# Side-chain choices in a nanobody against a DUF5611 protein

The nanobody covered a mixed surface of helices, strands and loops on its target, a DUF5611 domain-containing protein from Euryarchaeota. Hydrophobic side chains shared this surface with charged groups and a loop rich in serine and threonine. All structures and binding effects described here were computed, and none was measured experimentally.

Target sequence: MQEYKLKRGFKPETDRIHECLKEAFPSEIKEEDGKFVTSYGVLSKITVWIEGKKLAVDTESDTSMTDDELILDSNKRFRDFLYAATGYTAKERLKQAKKEVSK

Starting nanobody: QVQLVESGGGLVQAGGSLRLSCAASRYTDSIDVMAWFRRAPGKEREFVAAILVNTGSTYYADSVKGRFTISRDHAKNTVSLQMNSLRPEDTAVYYCAISKSYLGFDQELFYDYWGQGTRVTVSA

Co-folded model of the target and the binder:
Amino acid sequence: MQEYKLKRGFKPETDRIHECLKEAFPSEIKEEDGKFVTSYGVLSKITVWIEGKKLAVDTESDTSMTDDELILDSNKRFRDFLYAATGYTAKERLKQAKKEVSK
Amino acid sequence: QVQLVESGGGLVQAGGSLRLSCAASRYTDSIDVMAWFRRAPGKEREFVAAILVNTGSTYYADSVKGRFTISRDHAKNTVSLQMNSLRPEDTAVYYCAISKSYLGFDQELFYDYWGQGTRVTVSA
Repeated sequence: MQEYKLKRGFKPETDRIHECLKEAFPSEIKEEDGKFVTSYGVLSKITVWIEGKKLAVDTESDTSMTDDELILDSNKRFRDFLYAATGYTAKERLKQAKKEVSK
Repeated sequence: QVQLVESGGGLVQAGGSLRLSCAASRYTDSIDVMAWFRRAPGKEREFVAAILVNTGSTYYADSVKGRFTISRDHAKNTVSLQMNSLRPEDTAVYYCAISKSYLGFDQELFYDYWGQGTRVTVSA
């Protein structure tokens, strides 16, 4: 489970996160116990929710997957989802994570 | 618990070759991805290469594609990085890393275990 900060203007609202997830992944999204659950490609389970003012994400991988193109596409779509939902790039998110650990 | 020990670093002239090795402690743990990262002086740690354990699929950063080869020795539970046609910009501390997920295999944040690193210096 990972928690992600949201950039100014990217509100911690479940409807917005649901739409971001829907735009990033073509699969059906189920709502389960206040969380959104879907799957795509190498990601056998993607669970997202709002935790306070942050985006929370939990994922599971299908490590038996042999389709390299689908593995790469799964990773691209997940990066696109995080950018749309948080407003931060992967580089910015890494920098944020390093600051919190070192403090 | 998994422990990672890198070896094979050293000083080499540009155009030369080195082979790095990373030994993981023998465990029954699920290891899904083995990878190499590097950190040049004053820079962020960057992805170099990854191998997906179950499929044997390999991935490379653009800057090393065609020059570096990642491989895994199933019998010895080791991962290696063959570095050919070395350039001064390849100078860095090289780190071995392990992940339990195919997600983010090219991103430092997604790796669970790290070695202490081995230094590679490429002189002009």

Numbering runs sequentially along each chain, without an antibody scheme. Of the nanobody's three binding loops, CDR1 touched target T63, CDR2 reached from there to target D68 and L72, and CDR3 made most of the contacts, including those with target N75, F78, L94 and K98. Each mutant was made from, and compared with, the best design so far, called the reference.

## 1. D32L

D32, in CDR1, rested against target T63. With leucine there, predicted binding was about the same, and the starting design remained the reference. L32 still touched T63, suggesting that this contact did not require a negative charge. Nearby, binder T55 replaced Y59 as a hydrogen-bond partner of target D68.

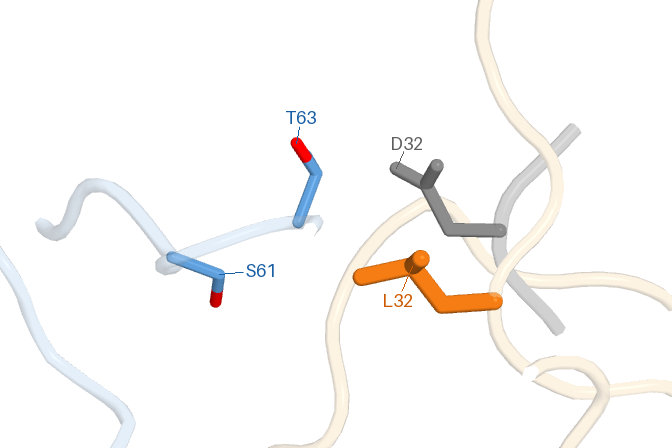
D32L beside target S61 and T63, with the old side chain in gray, the new one in orange and target residues in blue. Only one of the repeated predictions is pictured each time, with dashes for its possible hydrogen bonds; only those that persist from model to model count as bonds in the text.

## 2. N54K/D112E

N54 in CDR2 hydrogen-bonded to the backbone of target T63, while D112 in CDR3 had no consistent target contact. The double mutant was predicted to bind about as tightly as the reference and was not kept. K54 also hydrogen-bonded to target T63 and E112 found no steady partner, which probably explained the similarity.

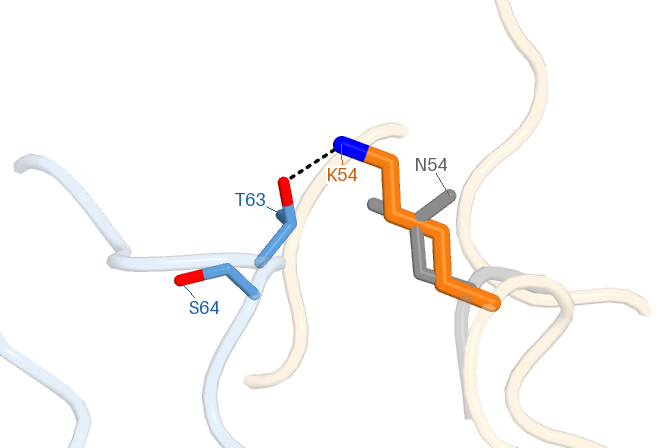
N54K with target T63 and S64.

## 3. Y102L

Y102 in CDR3 lay against target V42, T63 and I71 and hydrogen-bonded to the T63 backbone. Its own backbone bonded to target S61 and N75. Leucine left predicted binding essentially unchanged, so tyrosine stayed. L102 touched target V42, S61 and T63 without those hydrogen bonds, suggesting that hydrophobic packing could suffice here.

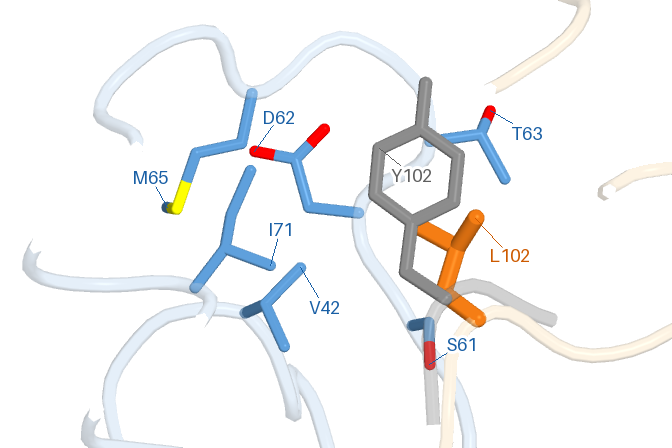
Y102L among target V42, S61, D62, T63, M65 and I71.

## 4. N54L/Y102L

This mutant placed leucine at two positions that had each hydrogen-bonded to the backbone of target T63. It was predicted to bind far more weakly, and no reliable complex could be modelled. Because Y102L alone had been tolerated, the likely cause was N54L or the combination.

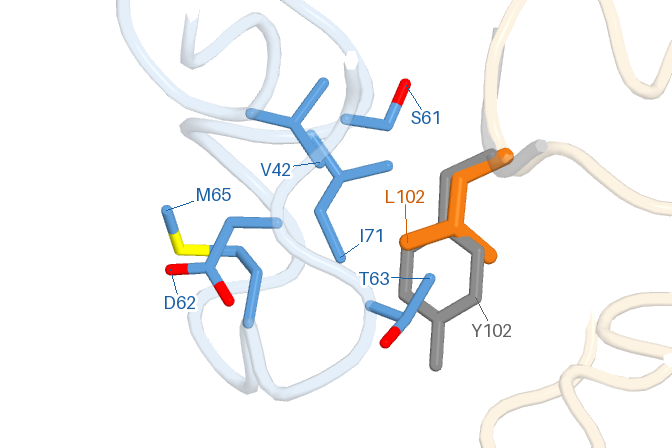
Y102L in the double mutant, with target V42, S61, T63 and I71.

## 5. L109M

L109 in CDR3 contacted L94 on a target helix. Methionine gave a mutant predicted to bind more weakly. M109 lay against target Y4 and R93 instead, so the branched leucine probably fitted L94 better than the longer, more flexible chain did.

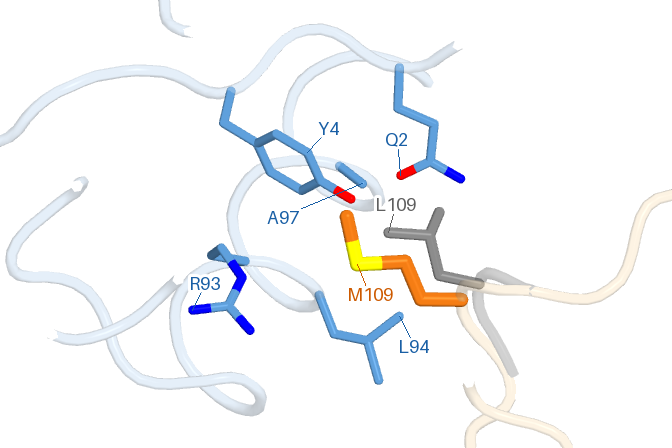
L109M with target Q2, Y4, R93, L94 and A97.

## 6. T55M

T55 in CDR2 sat against T66 in the target's polar loop. The methionine mutant was predicted to bind much more weakly. Its placement on the target was uncertain, leaving no contacts to explain the loss.

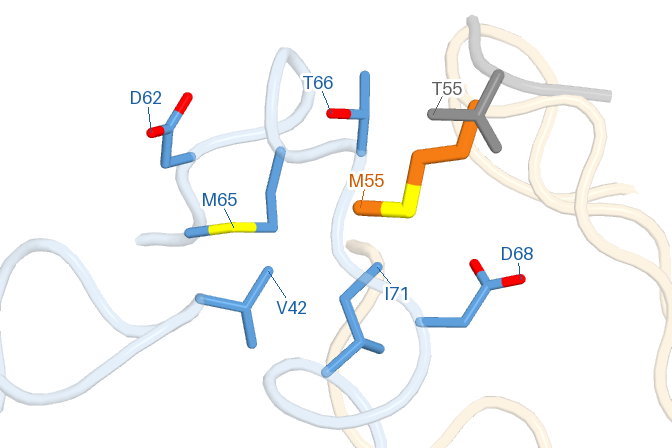
T55M overlaid on the reference pose, near target M65, T66, D68 and I71.

## 7. F105Q/D106E

In CDR3, F105 leaned on target L72, and D106 only grazed target R79. Together, the substitutions made predicted binding far weaker, with no dependable model of the complex. Trading an aromatic ring for a polar amide beside a leucine could have been costly, but the two effects were not separated.

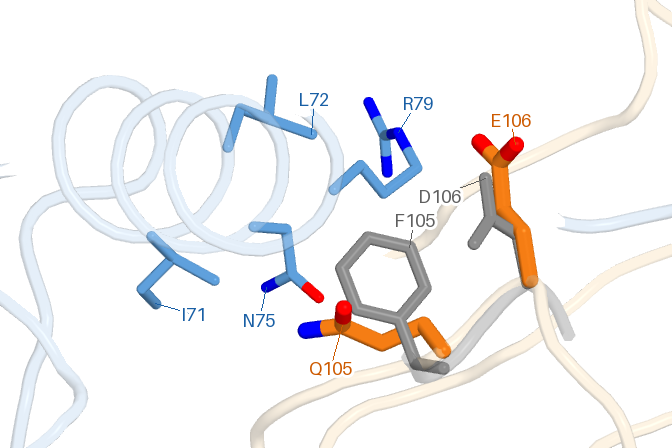
F105Q/D106E overlaid on the reference pose, with target I71, L72, N75 and R79.

## 8. L103I/E108S

L103 in CDR3 nestled among target L43, T59, N75 and F78. Farther along the loop, E108 touched target L94 and formed a salt bridge with target K98. The mutant was predicted to bind far more weakly and could not be placed reliably. Isoleucine branches closer to the backbone than leucine, and serine cannot form a salt bridge, so either substitution or both might have been responsible.

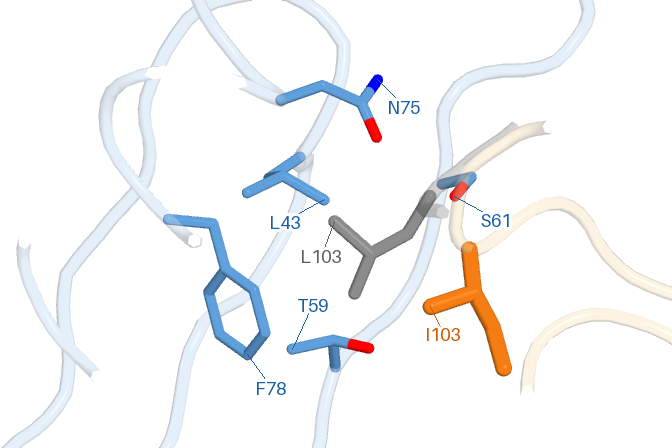
L103I overlaid on the reference pose, among target L43, T59, S61, N75 and F78.

## 9. N54L

Here N54, the CDR2 partner of the target T63 backbone, became leucine on its own. Predicted binding was far weaker, and the bound arrangement was uncertain. This substitution was therefore enough to account for mutant 4. Since lysine had been tolerated, the position seemed to need a polar tip beside the target's polar loop.

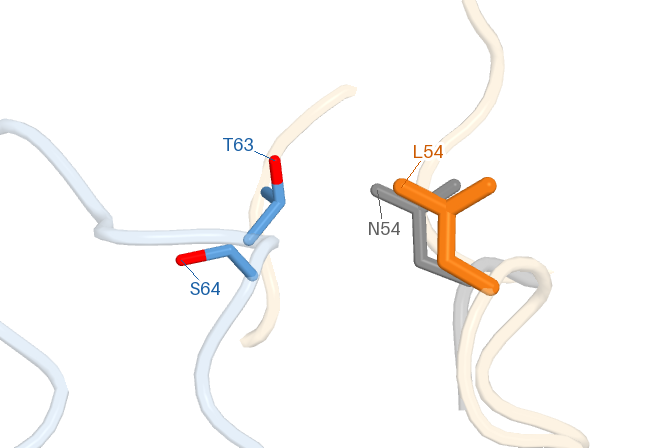
N54L overlaid on the reference pose, beside target T63 and S64.

## 10. S101Q

S101 in CDR3 hydrogen-bonded to target S61. With glutamine, the nanobody was predicted to bind much more weakly, and no trustworthy complex emerged. Glutamine can also form hydrogen bonds, so its greater size was the more plausible problem.

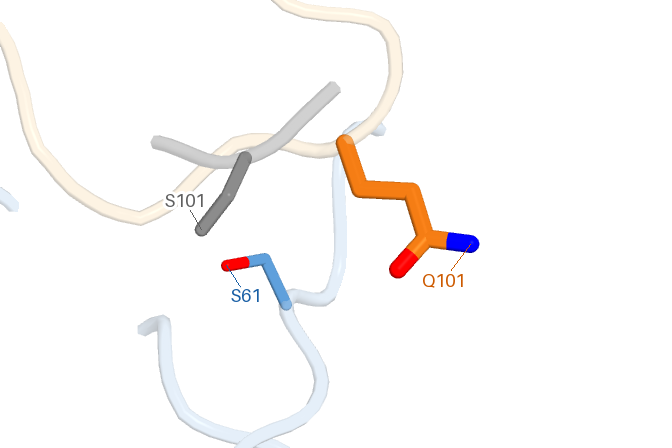
S101Q overlaid on the reference pose, beside target S61.

## 11. T55W

Tryptophan replaced the CDR2 threonine that touched target T66. This mutant was predicted to bind more weakly. W55 spread over target V42, S61, T63, T66 and I71 and hydrogen-bonded to the T63 and M65 backbones. However, binder D32 and N54 lost their interactions with target T63, and binder S101 lost its bond to target S61. The large ring apparently gained contacts at its neighbours' expense. Taken with T55M, this suggested a preference for a compact residue.

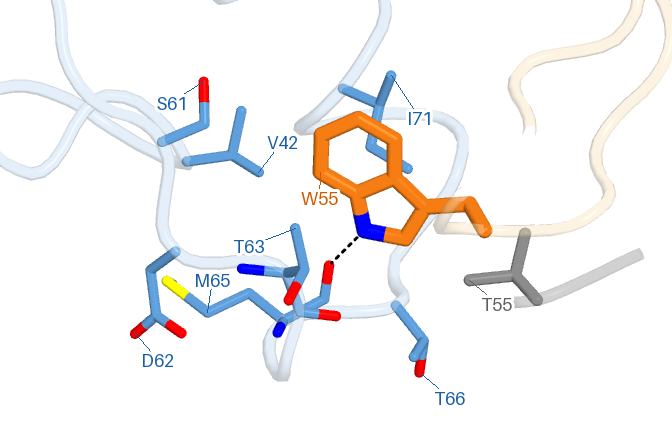
T55W among target V42, S61, T63, M65, T66 and I71.

## 12. Y102N

Asparagine replaced the CDR3 tyrosine that covered target V42, T63 and I71. The result was a mutant predicted to bind far more weakly, with no well-defined position on the target. Leucine, similar in size to asparagine, had been tolerated, which pointed to a need for hydrophobic surface here.

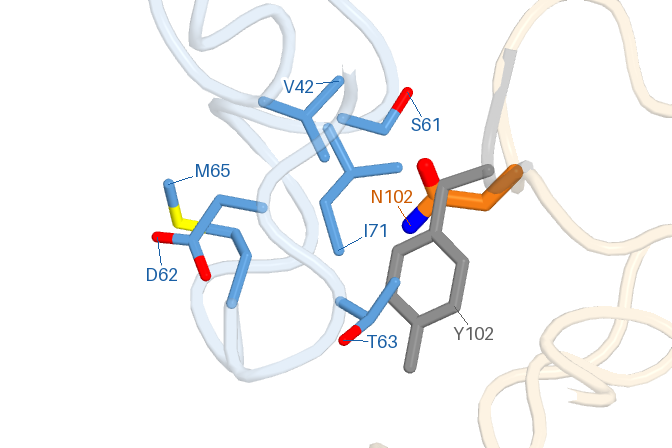
Y102N among target V42, S61, D62, T63, M65 and I71.

## 13. N54K/S57I

In CDR2, N54 hydrogen-bonded to the backbone of target T63, and S57 to target D68. The double mutant was predicted to bind more tightly and became the reference, carrying both substitutions forward.

K54 lay against target T63, and I57 against target T66 and D68. Binder Y59 now bonded to the backbone of target D68, and framework E44 gained a salt bridge with target K98, although binder T55 and S101 lost contacts. N54K had appeared without benefit in mutant 2, which hinted that the isoleucine's packing helped, but S57I was never tested alone.

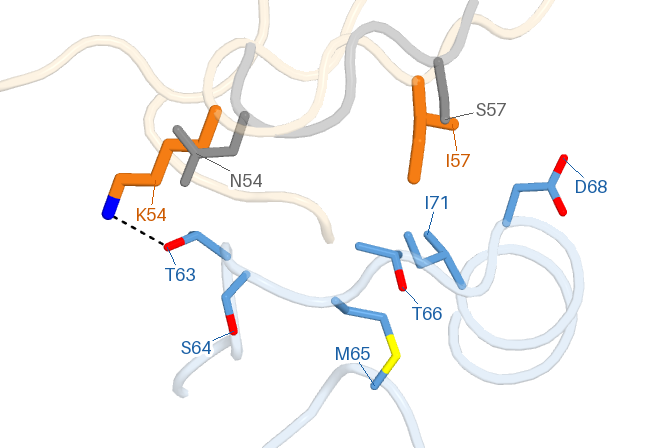
N54K/S57I with target T63, S64, M65, T66, D68 and I71.

## 14. Y59H/Y102G

Y59 in CDR2 contacted target D68 and L72 and bonded to the D68 backbone. Y102 in CDR3 covered target V42, T63 and I71, with hydrogen bonds to target T63 and N75. Against the new reference, this mutant was predicted to bind far more weakly, and its pose was unresolved. Glycine removed the hydrophobic bulk that position 102 seemed to need, though histidine might also have contributed.

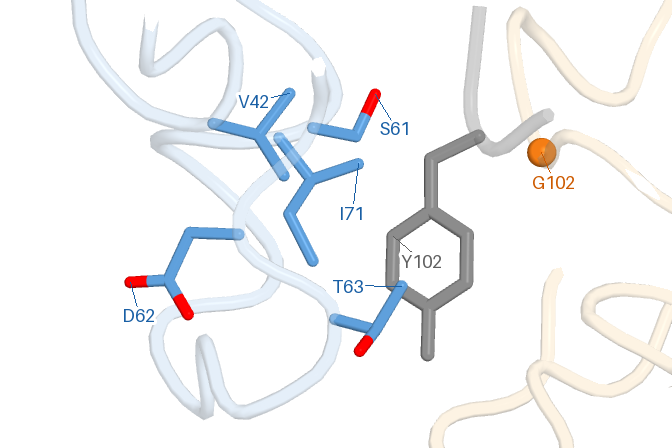
Y102G overlaid on the reference pose, with target V42, S61, D62, T63 and I71.

## 15. D32N

In the reference, D32 of CDR1 only brushed target T63. Changing its acid to an amide weakened predicted binding. N32 made fuller contact with target T63, so the contacts did not explain the result. Charge loss alone was also unconvincing, since leucine had been tolerated in the starting design.

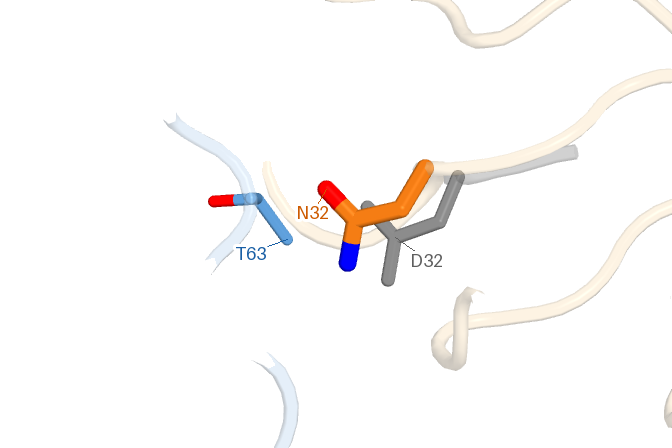
D32N beside target T63.

## 16. Y59W

Tryptophan replaced the CDR2 tyrosine that lay across target D68 and L72 and bonded to the D68 backbone. The mutant was predicted to bind more weakly. W59 kept both packing partners but lost the hydrogen bond, suggesting that the tyrosine hydroxyl was useful. The salt bridge from binder E44 to target K98 also disappeared, while binder S101 regained its bond to target S61.

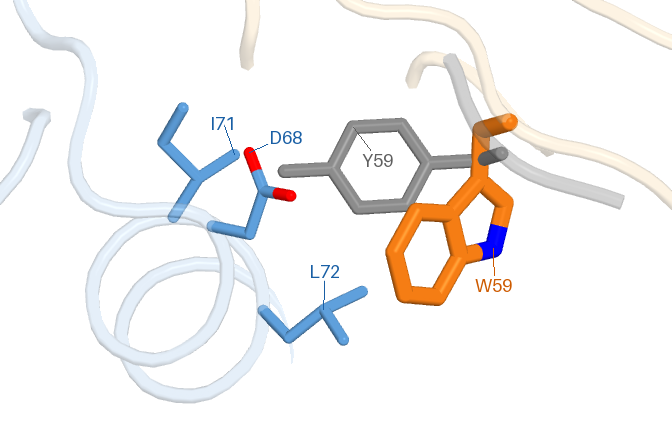
Y59W with target D68, I71 and L72.

## 17. F110Y

F110 in CDR3 made only glancing contact with target Q2 and Y4 in the reference. With tyrosine, the nanobody was predicted to bind more tightly, and this mutant became the reference. Y110 hydrogen-bonded to target Y4, and the backbone of binder Y102 regained its bond to target S61. The added hydroxyl probably anchored a loosely engaged ring to the target strand.

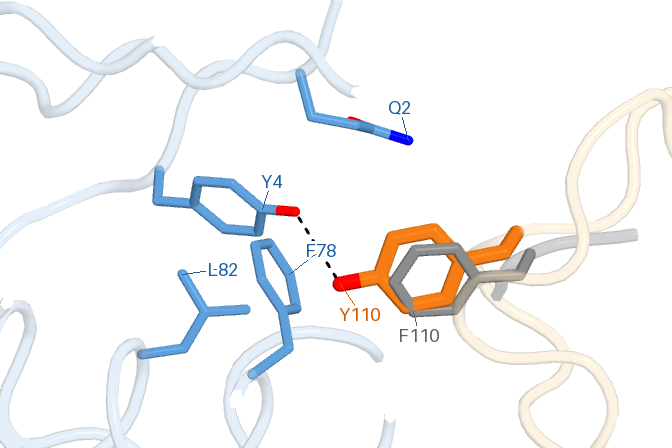
F110Y with target Q2, Y4, F78 and L82.

## 18. D32R/F105M

D32 in CDR1 touched target T63, while F105 in CDR3 now spanned target I71, L72 and N75. This pair of substitutions made predicted binding far weaker and left no credible bound model. Both mutants lacking F105 had thus fared badly, consistent with a role for its ring. Each carried a second substitution, however, and here the bulky, charge-reversing arginine could also have mattered.

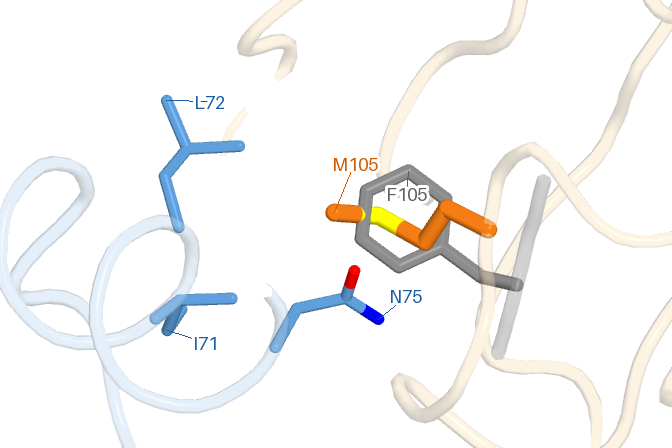
F105M with target I71, L72 and N75.

## 19. S101G

By this stage S101 in CDR3 merely skimmed target T59 and S61. The glycine mutant was predicted to bind more tightly and became the reference. G101 had only marginal contact with target S61, so no new interaction explained the gain. Glycine may have eased crowding or allowed a more favorable backbone shape, in keeping with the poor result for glutamine.

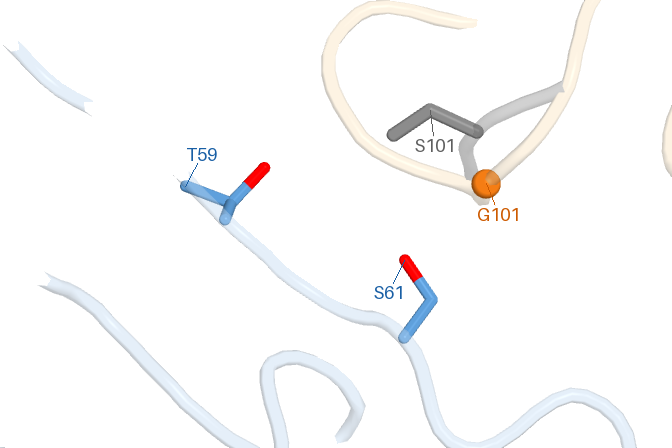
S101G beside target T59 and S61.

## The final design and what the target wants

The best design overall was mutant 19, which carried N54K/S57I/S101G/F110Y and was predicted to bind far more tightly than the starting nanobody. Its interface was modelled with confidence.

Final sequence: QVQLVESGGGLVQAGGSLRLSCAASRYTDSIDVMAWFRRAPGKEREFVAAILVKTGITYYADSVKGRFTISRDHAKNTVSLQMNSLRPEDTAVYYCAISKGYLGFDQELYYDYWGQGTRVTVSA

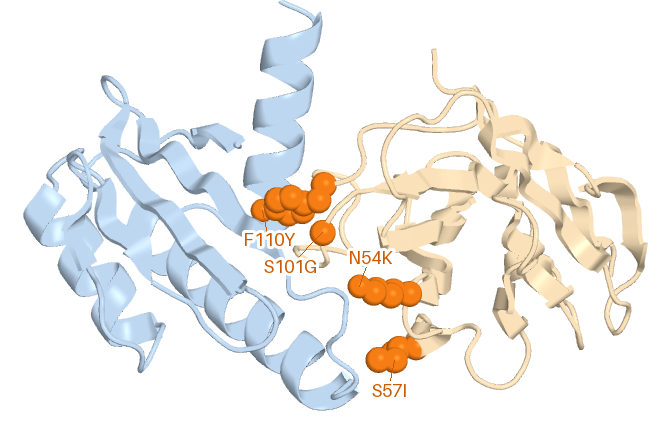
The final complex, with the target in pale blue, the binder in pale orange and the side chains that differ from the start as orange spheres.

The predictions favored a hydrophobic core in CDR3. Binder Y102 covered target V42 and I71, L103 sat among target L43, T59 and F78, and F105 lay on target I71, L72 and N75. Backbone hydrogen bonds from binder Y102 and G104 to target N75 accompanied this packing, and glycine was preferred at neighbouring position 101. Farther along the binder, E108 paired with target K98, leucine at 109 suited target L94, and tyrosine at 110 supplied a hydroxyl for target Y4. The case for L103, F105 and E108 was less direct, since each was changed only in double mutants.

In CDR2, the predictions favored a polar-tipped lysine at 54 together with isoleucine at 57, set against the target stretch from T63 to D68. They also favored a compact threonine at 55 and a tyrosine at 59 that could reach the target D68 backbone.

The binder choices they disfavored were leucine at 54, larger side chains at 55 or 101, a small polar residue at 102, tryptophan at 59, methionine at 109 and asparagine at 32. Extra contacts alone did not ensure tighter predicted binding, especially when a larger side chain displaced those of its neighbours.